# Side-chain replacements in a minibinder against DgoR

The binder covers a largely helical surface of DgoR, the D-galactonate repressor of Enterobacteriaceae. Leucines, valines and a tyrosine give this surface a hydrophobic character, with acidic side chains among them and a loop of aromatic, aliphatic and polar residues alongside. All structures and binding effects described here are computed rather than measured, and may be mistaken.

Target sequence: MTLNKTDRIVISLGKQIVSGKYVPGSALPAEAELCEEFETSRNIIREVFRSLMAKRLIEMKRYRGAFVAPRNQWNYLDTEVLQWVLENDYDRVLSAR

Starting minibinder, 63 residues: SDEEEEAAQEAALPDPKDRAVLRAFMRWIKDFFRRNPQYSRADYRMNMRELFRMLKEEIKRKQ

Computed backbone of the complex, before any changes:
């Protein structure tokens, strides 16, 4: 399957969330900043946000924008989410006593 | 049973580190389904089987 631009950005941001670049409870960059970072349109970033919300990785807060969801809300039924968490946390799970 | 399969998958991993990783991820999946009772037992089994497959792939990649 060919990855479109929306899919590539979802993967990039999803991995950044899972790796902790954006920690649970923190805000993502504003849409305008994400448009600049990924050299893309506002409509594409909104599609990205919808995908990240379906994965339960972010929550939209009224008037406040997008925030990283608590780890226990992440949708592990989504196979991409499960894969990213496993790949990122493999060694960390063992050290997080 | 689901419990028998989970135990067999864990026992099939010779490295105690990998067994501990599997136990941790199974706990996270169980907690997720506990908090989300709208999902079926078939969804649970599929999620666990995907975990088993992905963990085995990760172990191979790291060898």
């Amino acid at each position: 399957m060919t990855l479109n631009k929306t899919d590539r950005i979802v993967i990039s941001l999803g991995k950044q969330i899972v790796s902790g670049k954006y920690v649970p409870g923190s805000a993502l960059p504003a849409e305008a900043e994400l448009c600049e970072e990924f050299e893309t349109s506002r409509n594409i970033i909104r599609e990205v946000f919808r995908s990240l919300m379906a994965k339960r990785l972010i929550e939209m807060k009224r008037y406040r924008g997008a925030f990283v969801a608590p780890r226990n809300q992440w949708n592990y039924l989504d196979t991409e989410v499960l894969q990213w968490v496993l790949e990122n946390d493999y060694d960390r799970v063992l050290s997080a006593r | 049973s689901d419990e028998e399969e989970e135990a067999a998958q864990e026992a099939a991993l010779p490295d105690p580190k990998d067994r501990a990783v599997l136990r941790a991820f199974m706990r996270w999946i169980k907690d997720f389904f506990r908090r989300n009772p709208q999902y079926s037992r078939a969804d649970y089994r599929m999620n666990m089987r995907e975990l088993f497959r992905m963990l085995k792939e990760e172990i191979k990649r790291k060898q």

Each round makes its replacements in the best design so far and is compared with that design.

## Round 1: K17E

K17, in binder helix 2, rests against target L94. Carrying K17E, the binder is predicted to interact far more weakly than the starting design. The variant cannot be placed reliably on the target. Reversing the charge may be costly near acidic target residues such as D91.

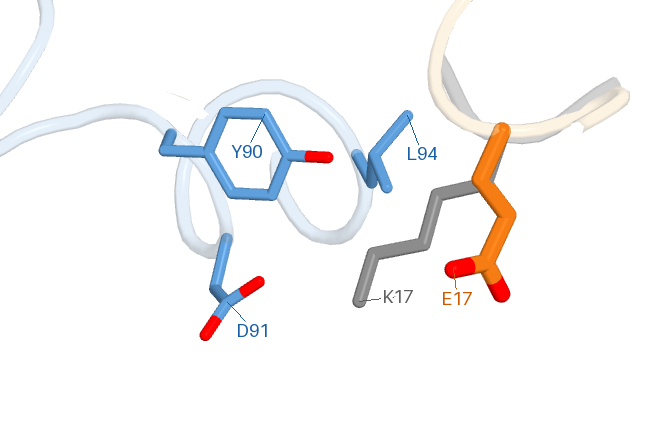
K17E overlaid on the earlier design's pose, with the old side chain gray, the new one orange, and target Y90, D91 and L94 blue. These views use one predicted model apiece and draw its polar contacts as dashes; the discussion ignores those that don't recur across predictions.

## Round 2: F25I and F32D

In binder helix 2, F25 contacts target V85, L86 and V93, while F32 lies along the target loop from W74 to L77. Together, F25I and F32D are likely a setback. No dependable binding geometry emerges. Lost aromatic packing or a new charge against the loop could be responsible, but the two replacements are not separated.

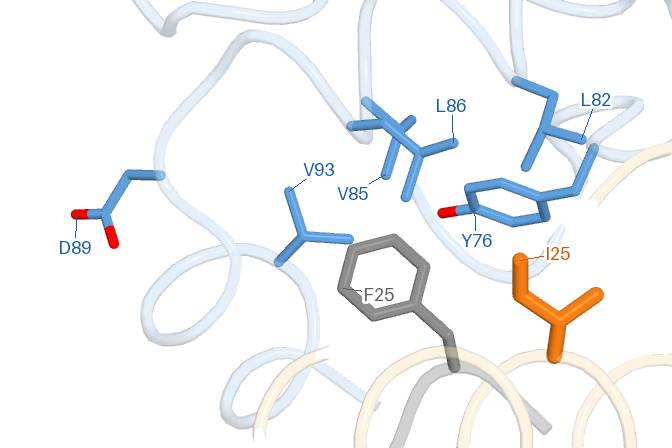
F25I among target L82, V85, L86 and V93.

## Round 3: Y39R and L51K

Y39, in a binder loop, touches target L77, and L51, in helix 3, touches target L82. The complex bearing Y39R and L51K is likely far looser than the starting one. Its arrangement is uncertain. Both replacements put a charge against a leucine, which plausibly disrupts hydrophobic packing.

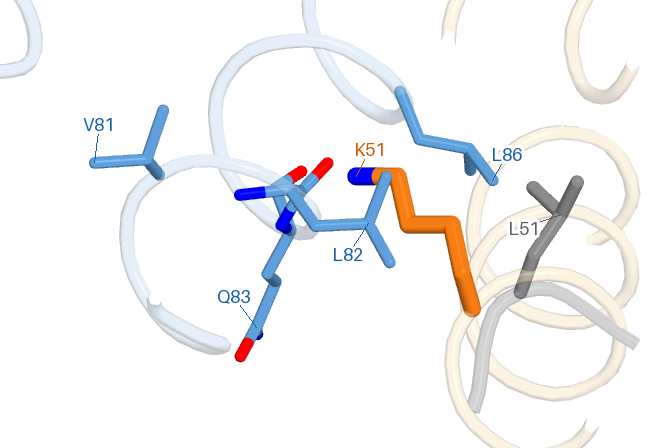
L51K overlaid on the earlier pose, near target L82, Q83 and L86.

## Round 4: L55Y

L55, in binder helix 3, sits against target L86 and Y90. With L55Y introduced, predicted affinity falls sharply. The new contacts cannot be assigned, but the larger, polar-tipped ring may not fit the space that leucine fills.

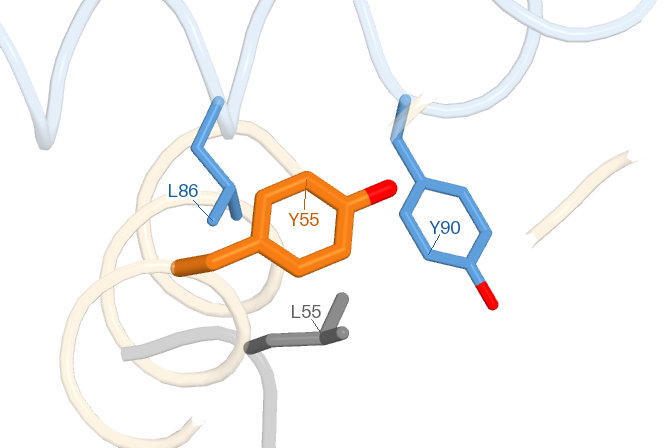
L55Y overlaid on the earlier pose, beside target L86 and Y90.

## Round 5: D18W

D18, in binder helix 2, forms a hydrogen bond with target Y90. The D18W replacement seems to hurt predicted binding. The variant's position is unresolved, though tryptophan presumably loses the aspartate's hydrogen bond while adding considerable bulk.

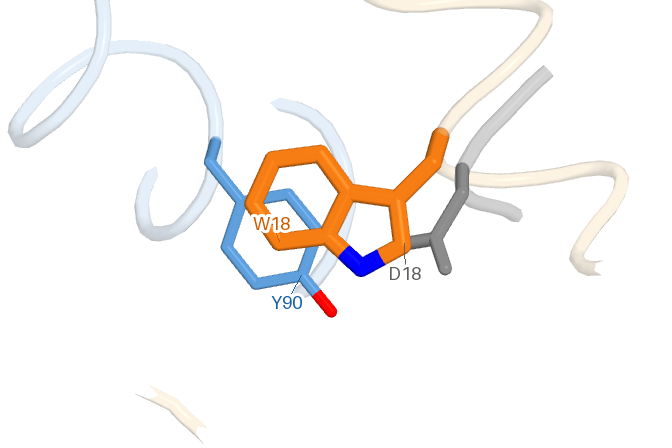
D18W beside target Y90.

## Round 6: Y39D and K62W

The binder's loop residue Y39 meets target L77, and K62, near the end of helix 3, meets target Y90. With Y39D and K62W included, the binder is expected to underperform the starting design by a wide margin. No trustworthy placement is found. As in round 3, losing the tyrosine may matter, but a second replacement clouds the attribution.

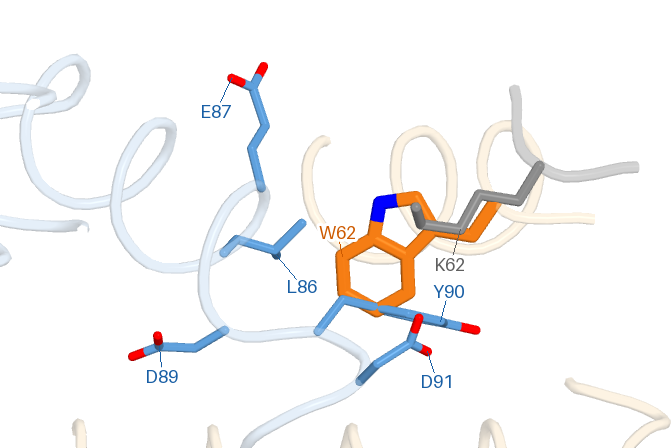
K62W overlaid on the earlier pose, near target E87, Y90 and D91.

## Round 7: F33D and M46Q

F33, in binder helix 2, leans on target L77, whereas M46, in helix 3, makes no lasting target contact. Carrying F33D and M46Q, the binder forms a much weaker predicted interaction, so the starting design remains the best so far. The bound geometry is unclear. A carboxylate beside L77 is a plausible cause, although M46Q could contribute.

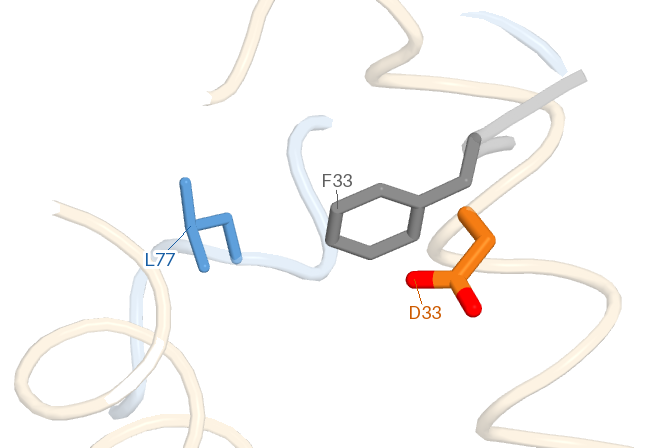
F33D overlaid on the earlier pose, next to target L77.

## Round 8: W28K and E50R

W28, in binder helix 2, contacts target V85, and E50, in helix 3, only grazes target L82. The combination of W28K and E50R is likely a large improvement, and both are carried forward.

K28 lies against target Y76. R50 rests on target T79 and forms hydrogen bonds with it and with the backbone of target L77. Binder F32 trades target Y76 for R56, and binder N47 loses its hydrogen bond to the Y76 backbone. The new bonds and a more positive charge facing an acidic surface may both help, though neither replacement can be credited alone.

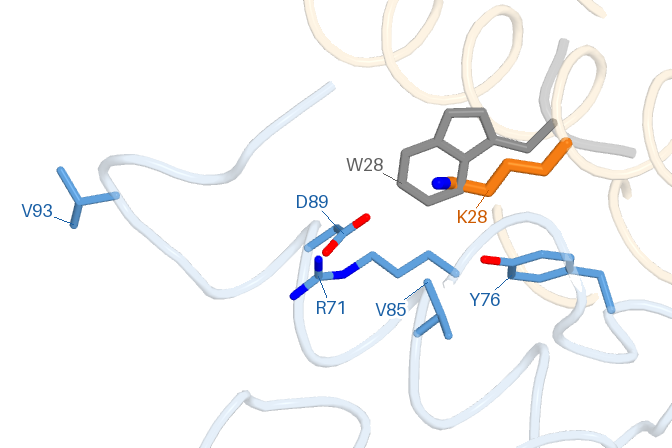
W28K among target Y76, V85 and D89.

## Round 9: E58G

E58, in binder helix 3, touches target E87 and Y90, with its charge near those of target E87 and D91. The complex bearing E58G is likely far looser than with the best design so far. Glycine only skims target V93 and L94, and binder K62 loses contact with Y90. Lost packing and glycine's tendency to destabilize helices probably outweigh any relief from repulsion.

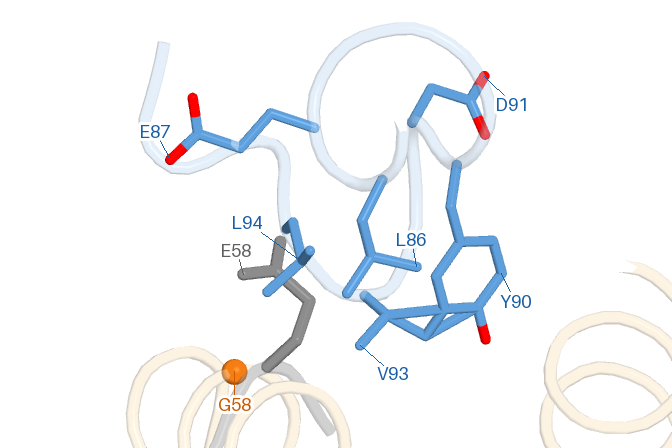
E58G near target E87, Y90 and D91.

## Round 10: F25V

Binder F25 now contacts target L82, V85, L86 and D89. With F25V introduced, predicted affinity rises, and the replacement is kept. Valine retains L86 and D89, while binder V21 gains target D89, binder I29 reaches target L82, and binder F32 returns to target Y76. The smaller side chain may let helix 2 settle more closely, even though binder R50 loses its hydrogen bond to target T79. The similar F25I in round 2 comes with F32D and a different background, so it is no direct comparison.

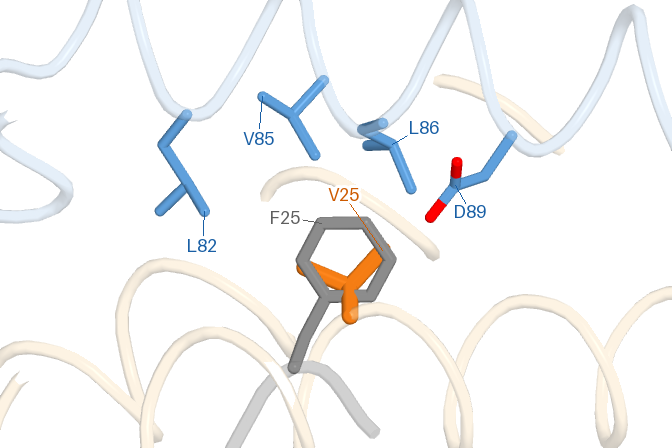
F25V facing target L82, V85, L86 and D89.

## Round 11: A24Q

A24, in binder helix 2, lightly brushes target D89. A24Q is likely a wash and is not kept. Glutamine makes only marginal contact with target D89 and V93, suggesting a position at the rim of the interface.

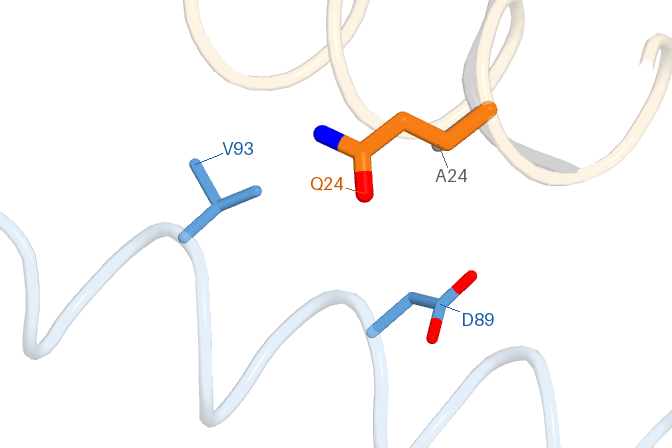
A24Q near target D89 and V93.

## Round 12: R35Q and R61K

R35, in binder helix 2, touches target N72, while R61, in helix 3, has no consistent target partner at this stage. The complex bearing R35Q and R61K is likely about as tight as with the best design so far, and neither is retained. Q35 still meets N72, and K61 remains unengaged. Although binder K17 and I29 gain contacts, the result suggests that neither arginine adds much here.

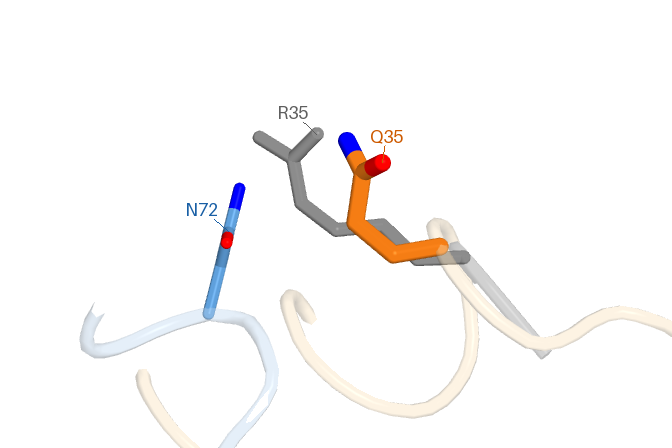
R35Q beside target N72.

## Round 13: R35A

Binder R35 lies against target N72. The R35A replacement seems to help predicted binding and is carried forward. Alanine keeps the N72 contact. Along the same helix, K17 gains target L94, V25 gains target V85, and I29 shifts from target L82 to Y76. A small, helix-favoring residue may seat better than arginine or glutamine. Similar K17 and I29 gains appear in round 12, however, so those contacts alone do not explain the benefit.

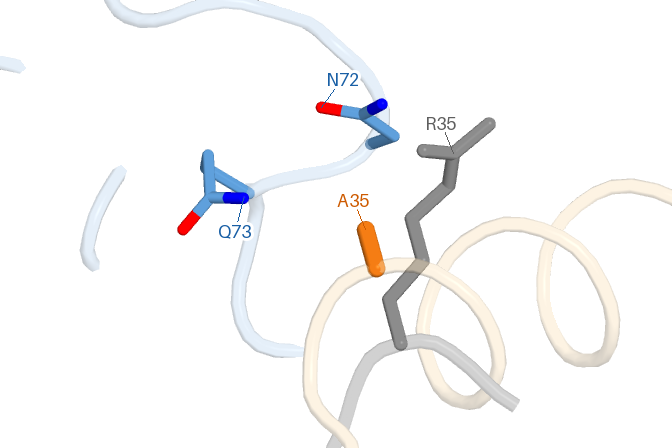
R35A beside target N72 and Q73.

## Round 14: Q38E

Q38, in the binder loop, makes glancing contact with target R56. With Q38E included, the binder is expected to track the best design so far closely, and the replacement is set aside. Glutamate also stays at the fringe of R56, apparently too loosely placed for a useful salt bridge.

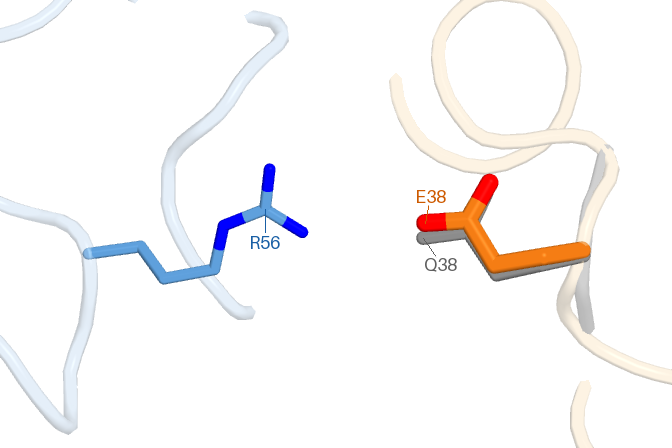
Q38E near target R56.

## Round 15: F32Q

Binder F32 spans the target from Q73 to L77. Carrying F32Q, the binder forms a predicted interaction that roughly matches the best design so far, and phenylalanine stays. Glutamine touches target Y76 and hydrogen-bonds to its backbone, while binder Y39 gains a hydrogen bond to target R56. These polar contacts may offset the lost aromatic packing.

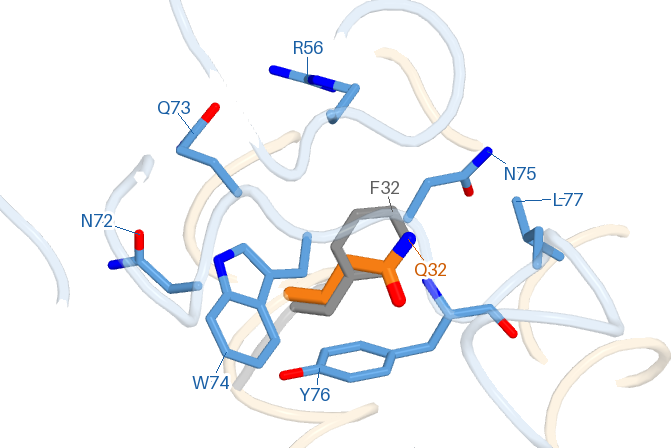
F32Q with target R56 and the stretch from N72 to L77.

## Round 16: A24I

Binder A24 sits just within reach of target D89. A24I is likely a wash and is not adopted. Isoleucine makes fuller contact with D89, and helix 3 gains contacts with target L86 and Y90. Binder K17, V21 and V25 lose some of theirs, so the changes may cancel.

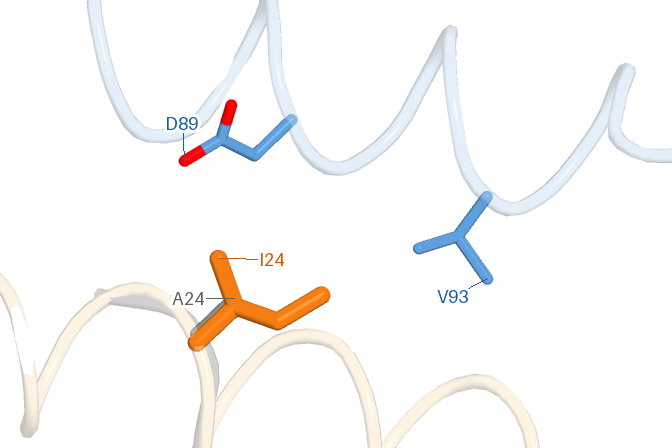
A24I near target D89 and V93.

## Round 17: N47A and M54L

In binder helix 3, N47 hydrogen-bonds to the target's Y76 backbone and touches L77, while M54 contacts target L82 and Q83. The complex bearing N47A and M54L is likely no tighter or looser than with the best design so far, and neither is kept. L54 preserves methionine's contacts, and A47 gives up the hydrogen bond. Binder R50 regains its bond to target T79 and binder D43 meets target L77, which may compensate.

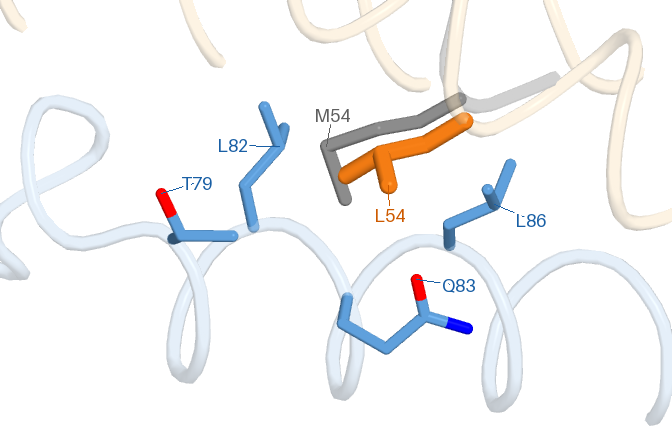
M54L among target T79, L82, Q83 and L86.

## Round 18: E58L

Binder E58 rests on target Y90, close to the negative charge of target E87. With E58L introduced, predicted affinity holds about steady, and glutamate stays. Leucine contacts target L86, E87 and Y90, but binder D18 loses its hydrogen bond and packing with Y90. Taken with E58G, this suggests that a substantial, helix-compatible side chain matters more here than charge.

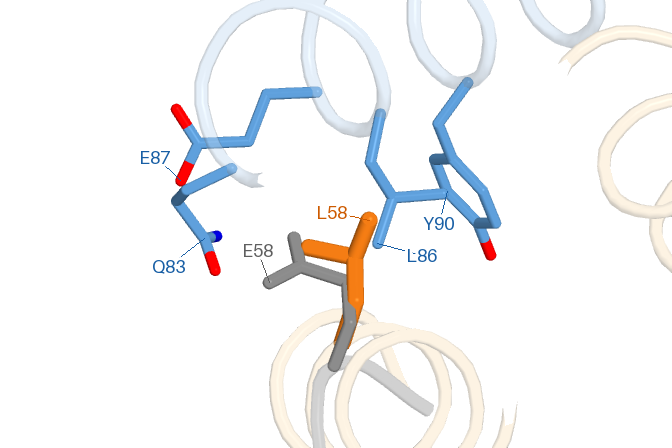
E58L beside target L86, E87 and Y90.

## The resulting design: F25V, W28K, R35A and E50R

The best design overall is that of round 13. It is predicted to bind far better than the starting design, and its interface is modelled with confidence.

Final sequence: SDEEEEAAQEAALPDPKDRAVLRAVMRKIKDFFRANPQYSRADYRMNMRRLFRMLKEEIKRKQ

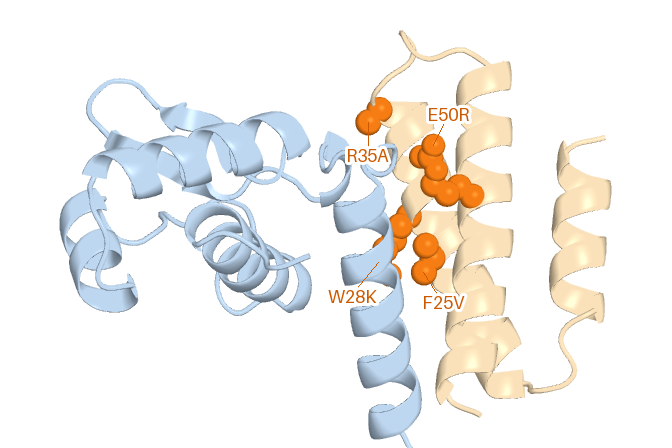
The whole final complex, with the target pale blue, the binder pale orange, and side chains that differ from the start shown as orange spheres.

## What DgoR wants from a binder

The predictions favor hydrophobic cover for target L77, L82, V85, L86 and Y90. Binder F33 and Y39 meet L77, binder L51, M54 and L55 line L82 and L86, and binder V21 and V25 cover the stretch from V85 to V93. Fit appears to count for more than size, with valine preferred to phenylalanine at 25, alanine to arginine at 35, and leucine to tyrosine at 55.

Around this patch, the predictions favor lysine at 28 and arginine at 50, tested only as a pair. In the final model, K28 forms a salt bridge with target D89, and R50 hydrogen-bonds to the target's L77 backbone. Binder D18 bonds to target Y90, and binder N36, never varied, bonds to target R56 and the N72 backbone. Position 58 accepts glutamate or leucine, position 32 accepts phenylalanine or glutamine, and positions 24 and 38 tolerate the replacements tried.

The predictions argue against glutamate at 17, tryptophan at 18, tyrosine at 55 and glycine at 58. They also disfavor the charged residues tried at 32, 33, 39 and 51, which face target leucines, although that evidence comes entirely from paired replacements.